User: What chemical problem does this site on the bacterial abortive infection protein AbiGI pose for a nanobody?

Reply: It mixes greasy side chains, charged groups and exposed backbone, so a binder must cover nonpolar surface while satisfying polar neighbors. Every structure and binding outcome here is a prediction, with no affinity measurements behind it.

User: Here is the target: MDYKKQIEQHLENSGGIITASYCRSKKIPTVYLSRLVREGDLQRVAEGLYISEEGMYDDYYYFQYRFKKAVFSYETALHLLGATDKIPQDMDVTVYYSYKFNKAPFGVNIHYVNKEIHGLGVVEARTMFNNPVRVYSYERTLCDFIAHEDKMDREVYVKLIRSYSKYAKRDIQALYEIATRMGIDKEVKALMEVVYE

Here is the starting nanobody: QVQLVESGGGLVQAGGSLRLSCAASGFTHRPSRMYWYRQAPGKEREWVAAIIIGNGATEYADSVKGRFTISRDNAKNTVYLQMNSLKPEDTAVYYCYVFILDGYWGQGTQVTVSA

Backbone model:
């Protein structure tokens, strides 16, 4: 198959973004990326990351490309999962305590967790440009809200569980498994009983 | 070099309207989202509105919902903030903001709403 055509098809389906890693995974010689840059059809915007002339900056994808251990969490996770129509005010990400952040941009909320639970409940979501990102599942996100040290009113937690009950991809067993791993299974059970009574 | 230039600020009486513009230049790749923030004297900069450039979806701070409208003209790389039913508490410097690998702010435009 024509490698240039494969690149062009990918750019149409990604908002104009392609990576060297994508090309390697599809066995497309990365020399084609360099060629397209010389021809002015692509611009290299980071190591191994290219954007077409008409491409848009997919801010979630670019952020996680730069900060590979940052998992989208809280309101940002719900947005990326399609579980809310609201546009998050800030970008919420979660890393483990030993992860080095040089400087976070304005509007990014960084949450820290133990490395042991950092990978718990990570799933793939797609940005509005169809680019893959890692986010916490709805189940892990509920647990994050419930475990957060700044407690909210009980009615807010009940509302979160009610919204979850409408989520088509919900997995109640996974919710309790994650809650147990995070040490909040009693709190989660209490809230679930209110909703399902 | 990325530049954001706000305009349209001024002095207006309560109940009046203003339309702010944010013209973006110097980038070859359009941002996916653009924001309006504001900063009143002695206060922290606060979020006002957001727009997703690709699909036009919008979101507003509760304090301005129903009164302010963010919109875009992608051909001009310009975002607008239509401010209606202005109140003295809307008095602030208004900034546009975009995140493109890093954060970029405009210089700000002053809005003053007299009682």
């Amino acid at each position: 198959m024509d490698y240039k055509k494969q690149i062009e098809q990918h750019l149409e389906n990604s908002g104009g973004i392609i990576t060297a890693s994508y090309c390697r995974s599809k066995k497309i010689p990365t020399v084609y990326l360099s060629r397209l840059v010389r021809e002015g059809d692509l611009q290299r915007v980071a190591e191994g990351l290219y954007i077409s002339e008409e491409g848009m900056y997919d801010d979630y994808y670019y952020f996680q490309y730069r900060f590979k251990k940052a998992v989208f969490s809280y309101e940002t996770a719900l947005h990326l999962l399609g579980a809310t129509d609201k546009i998050p005010q800030d970008m919420d990400v979660t890393v483990y305590y030993s992860y080095k952040f040089n400087k976070a941009p304005f509007g990014v909320n960084i949450h820290y967790v133990n490395k042991e639970i950092h990978g718990l409940g990570v799933v793939e979501a797609r940005t509005m440009f169809n680019n893959p990102v890692r986010v916490y599942s709805y189940e892990r996100t509920l647990c994050d809200f419930i475990a957060h040290e700044d407690k909210m009113d009980r009615e807010v937690y009940v509302k979160l569980i009610r919204s979850y009950s409408k989520y088509a991809k919900r997995d109640i067993q996974a919710l309790y498994e994650i809650a147990t791993r995070m040490g909040i299974d009693k709190e989660v059970k209490a809230l679930m009983e209110v909703v399902y009574e | 070099q990325v530049q954001l230039v706000e305009s349209g600020g001024g002095l207006v009486q309560a109940g009046g309207s203003l339309r702010l513009s944010c013209a973006a230049s110097g980038f070859t790749h359009r941002p996916s989202r653009m924001y309006w923030y504001r900063q009143a004297p002695g206060k922290e900069r606060e979020w006002v509105a957001a727009i997703i450039i690709g699909n036009g979806a919008t979101e507003y701070a509760d304090s301005v919902k129903g009164r302010f409208t963010i919109s875009r003209d992608n051909a001009k790389n310009t975002v607008y903030l239509q401010m209606n039913s202005l109140k003295p508490e809307d008095t602030a410097v208004y900034y546009c903001y975009v995140f493109i690998l890093d954060g970029y702010w405009g210089q700000g435009t002053q809005v003053t709403v007299s009682a």

Numbering is sequential, not by an antibody scheme, and each step tests a binder swap against the incumbent, the best design so far. What's the binding verdict on S32T?

Reply: Indifferent: no real predicted change. In CDR1, S32 hydrogen-bonds to target D59 and the Y57 backbone, and touches F129. Threonine loses the D59 bond and the backbone-to-backbone link to Y57 but keeps the rest, which apparently suffices. S32 stays.

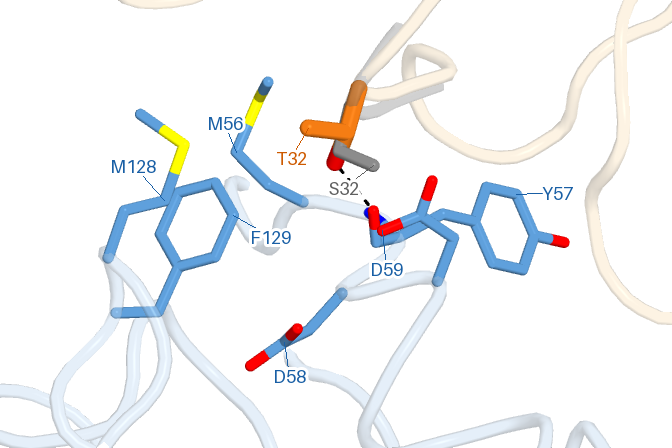
S32T near target Y57, D59 and F129, with the old side chain gray, the new one orange and target residues blue. Each close-up shows one of several predicted models, with close polar atoms joined by dashes; the description keeps to bonds found in a majority of the models.

User: Is binding lost with I52M?

Reply: Yes, predicted binding declines. Either residue at this CDR2 position meets target I87 and M128, so the contacts don't explain it. Flexible methionine may fit less snugly than branched isoleucine, which stays.

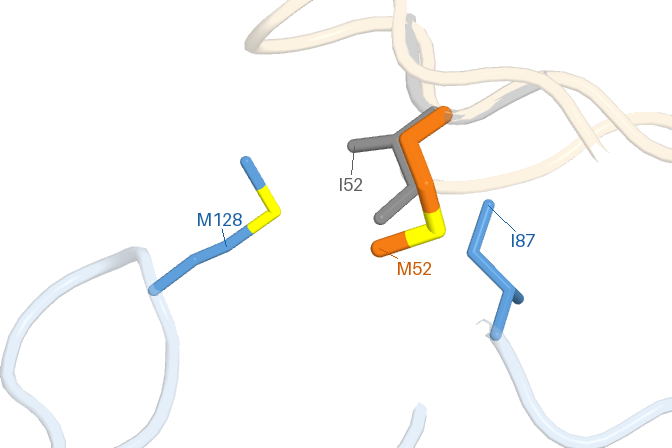
I52M beside target I87 and M128.

User: Would R30K help or hurt the interaction?

Reply: Neither, in the model. Lysine gives up arginine's contact with target M56 but preserves CDR1's backbone hydrogen bond to target Y57, suggesting the main chain matters more here. R30 remains.

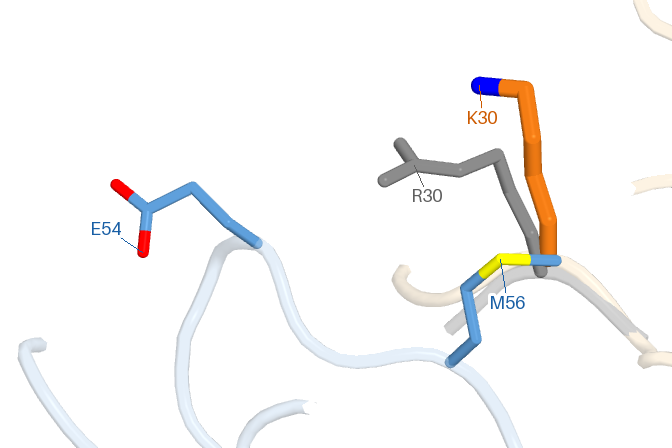
R30K near target E54 and M56.

User: Should I prioritize F99P when choosing binders to make?

Reply: Yes; predicted binding rises. In CDR3, phenylalanine rests against target F63 and P105, whereas proline only grazes Y57 and D59. Binder R30 gains a backbone bond to target G55, while S32 loses some hydrogen bonding and Y97 loses its bond to target F106. Proline may favor a better loop shape. It joins the incumbent.

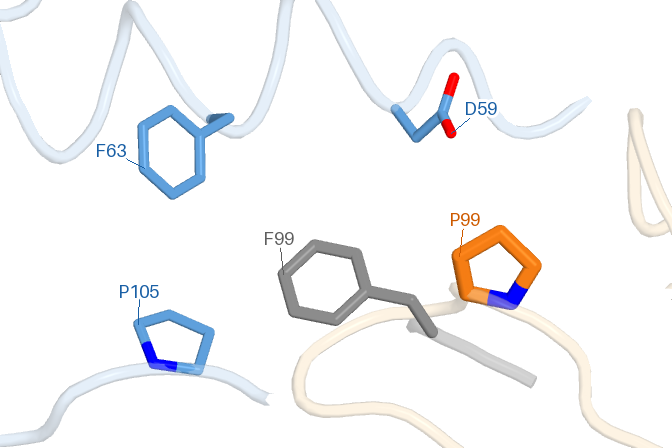
F99P among target D59, F63 and P105.

User: What verdict would you give Y97W?

Reply: Favorable; computed binding goes up. Both rings lie against target F106, and the broader tryptophan plausibly covers it better. Elsewhere, binder S32 regains its bond to target D59, and binder Y35 touches target Q89 and hydrogen-bonds to the P88 backbone. W97 is carried forward alongside P99.

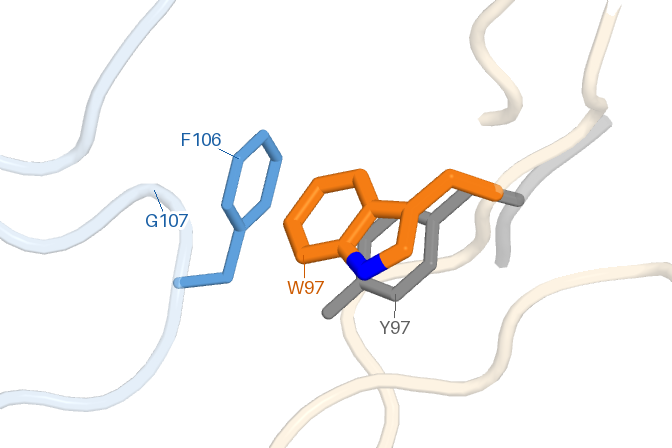
Y97W beside target F106 and G107.

User: What's the verdict on I52F?

Reply: Unfavorable: much weaker predicted binding. Phenylalanine keeps target I87 and M128 and reaches H79, but binder H29 loses touch with target Y57, and binder Y35 with Q89. The ring may be bulky enough to shift the interface. I52 stays.

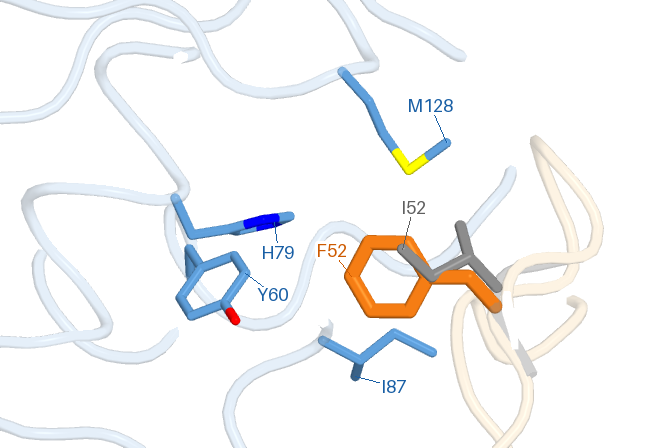
I52F among target Y60, H79, I87 and M128.

User: Is binding lost with P99D?

Reply: Yes, it is predicted to fall sharply. Proline now sits against target D59, so aspartate puts one negative charge beside another, and repulsion is the likely cost. Binder H29 also loses its contact with target Y57. P99 remains.

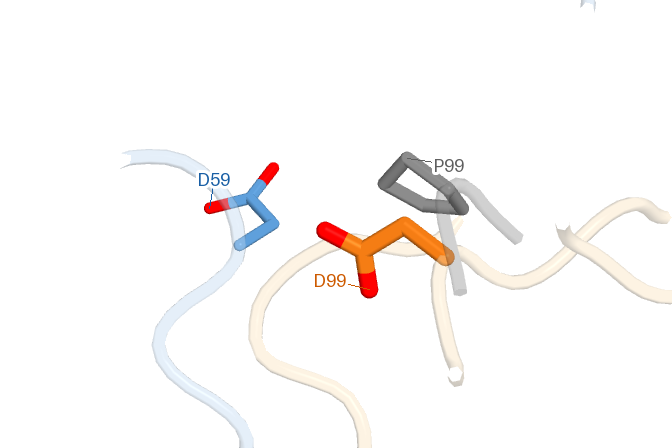
P99D next to target D59.

User: Would L101I help or hurt?

Reply: Neither, by prediction. This CDR3 residue keeps its backbone hydrogen bond to target Y57, while isoleucine drops leucine's contact with Y62. That contact seems dispensable, but with no gain, L101 stays.

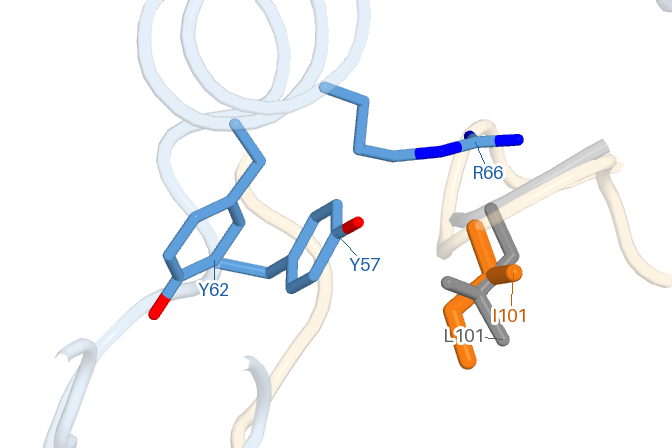
L101I near target Y57, Y62 and R66.

User: Should I prioritize P99F, restoring the original residue?

Reply: No; predicted binding falls. Phenylalanine touches target F63, M91 and V108 as well as proline's partner D59, yet binder Y35 loses its bond to the target P88 backbone. Proline's compactness or rigidity appears worth more than the added contact, and it stays.

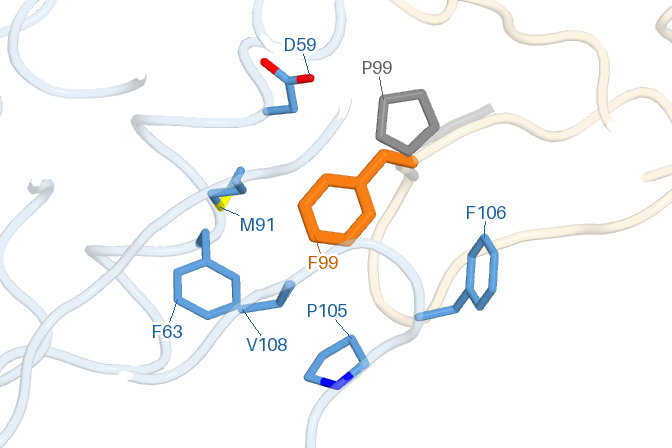
P99F among target D59, F63, M91 and V108.

User: What verdict would you give I52M on the current incumbent?

Reply: Unfavorable; modelled binding goes down again. Target I87 and M128 remain its partners, but CDR1 rearranges: H29 gains contacts with target S52 and G55, while R30 and S32 lose backbone partners at target G55 and Y57, respectively. Isoleucine, perhaps the better fit in both settings, is kept.

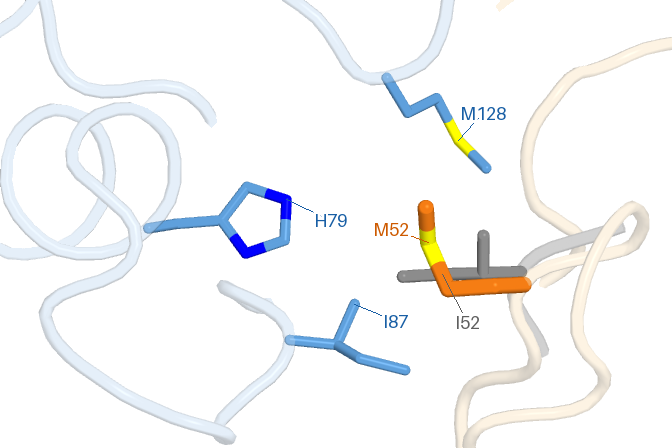
I52M near target H79, I87 and M128.

User: What's the binding verdict on S32F?

Reply: Unfavorable: weaker predicted binding. The ring adds target Y60 and M128 to the F129 contact but forfeits serine's hydrogen bonds to D59 and the Y57 backbone. Since threonine is tolerated, a small hydroxyl-bearing residue probably suits this spot. S32 stays.

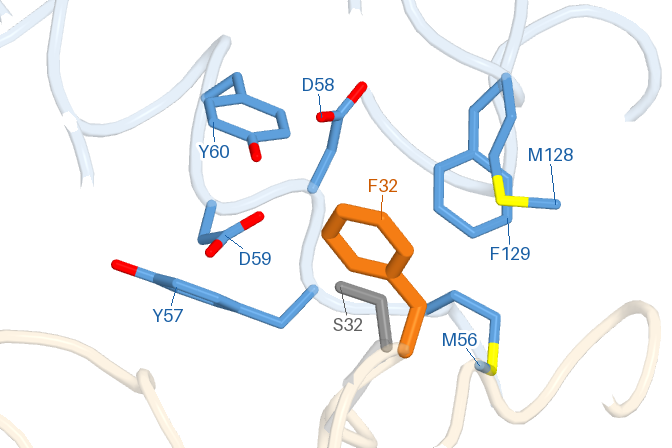
S32F among target Y57, D59, Y60, M128 and F129.

User: Is binding lost with E59I?

Reply: Yes, the predicted decline is large. At binder position 59 in CDR2, both side chains touch target I87, and elsewhere binder L101 loses target Y62. That hardly explains the drop. Glutamate's charge might complement nearby target K86, although no salt bridge is modelled. E59 remains.

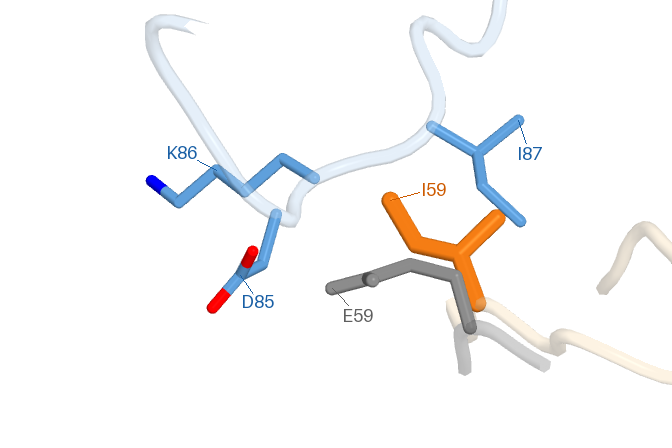
E59I near target D85, K86 and I87.

User: Would R33W help or hurt?

Reply: Hurt, and badly, in the prediction. CDR1's R33 forms a salt bridge with target D59 and both hydrogen-bonds to and leans on Y60. Tryptophan hydrogen-bonds to D59 and touches Y60 and I87, but loses the charge pairing and the Y60 bond, probably the main costs. Binder Y35 also releases the target P88 backbone. R33 stays.

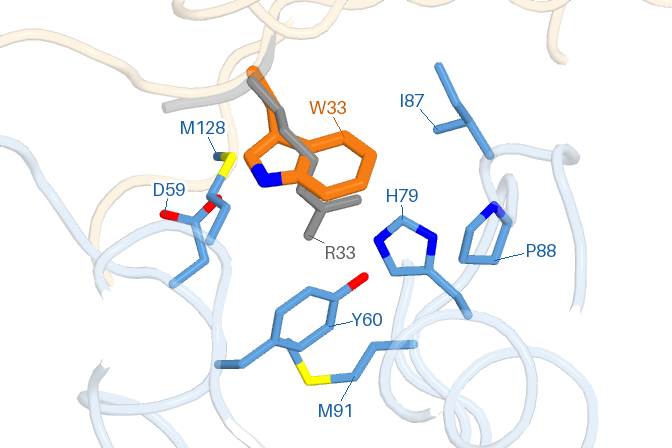
R33W among target D59, Y60 and I87.

User: Should I prioritize I100V?

Reply: Yes; computed binding rises. Both CDR3 side chains touch target Y57. With valine, binder H29 gains target G16, G55 and a hydrogen bond to the S52 backbone, while binder S32 loses target D59 and binder L101 loses Y62. The smaller residue may let CDR1 settle more closely. V100 enters the incumbent.

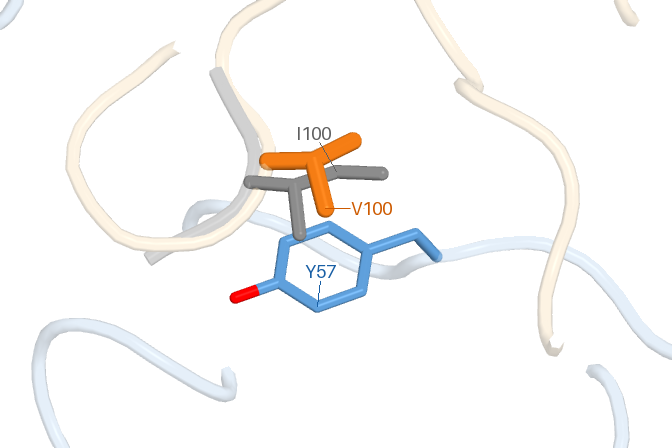
I100V against target Y57.

User: What verdict would you give R30P?

Reply: Neutral; predicted binding is flat. Proline retains the backbone bond to target Y57 but loses the one to G55 and the M56 contact, and binder H29 leaves target G16. As with lysine, the surviving Y57 link seems enough. R30 stays.

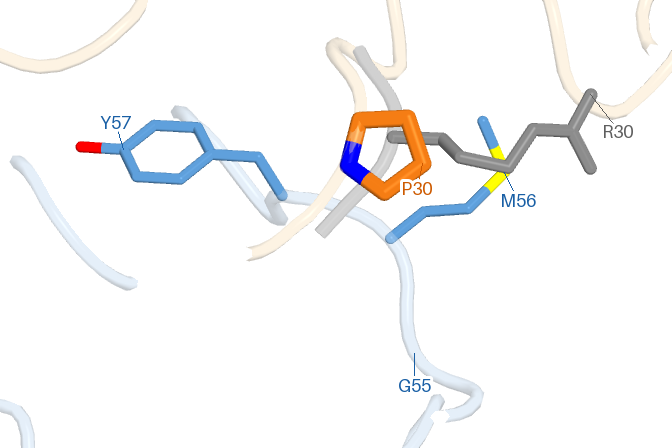
R30P beside target G55, M56 and Y57.

User: Which design comes out best overall?

Reply: The one combining Y97W, F99P and I100V, predicted to bind far better than the start, with a confidently modelled interface: QVQLVESGGGLVQAGGSLRLSCAASGFTHRPSRMYWYRQAPGKEREWVAAIIIGNGATEYADSVKGRFTISRDNAKNTVYLQMNSLKPEDTAVYYCWVPVLDGYWGQGTQVTVSA

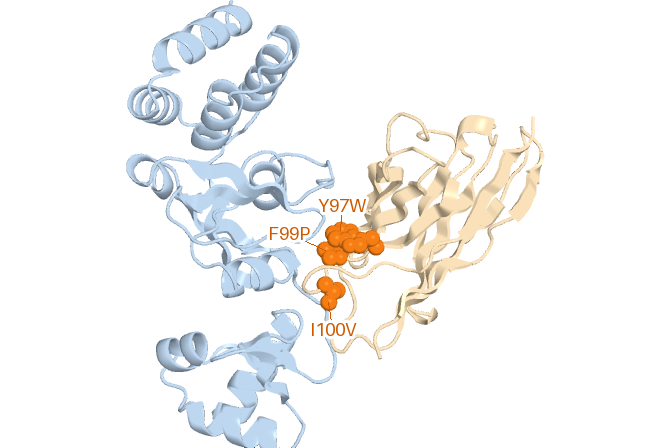
The final complex, with the target pale blue, the binder pale orange and side chains that differ from the start as orange spheres.

User: What does this target want from a binder?

Reply: The predictions favor a CDR1 that follows the target backbone around G55 to Y57, with H29 nestled there, a small hydroxyl side chain at 32, and arginine at 33 pairing with target D59. Binder positions 30 and 101 tolerate the swaps tried, apparently because they bind through backbone.

In CDR2, they favor isoleucine at 52 against target I87 and M128, and glutamate at 59. In CDR3, they favor tryptophan at 97 against target F106, proline at 99 and valine at 100. Binder Y37 and W105 also touch target F106, and binder D102 pairs with target R66, though these positions are untested.

They disfavor an acid at 99 beside target D59, the uncharged replacements tried at binder 33 and 59, methionine at 52, and phenylalanine at 32, 52 or 99, where touching more of the target comes with weaker predicted binding.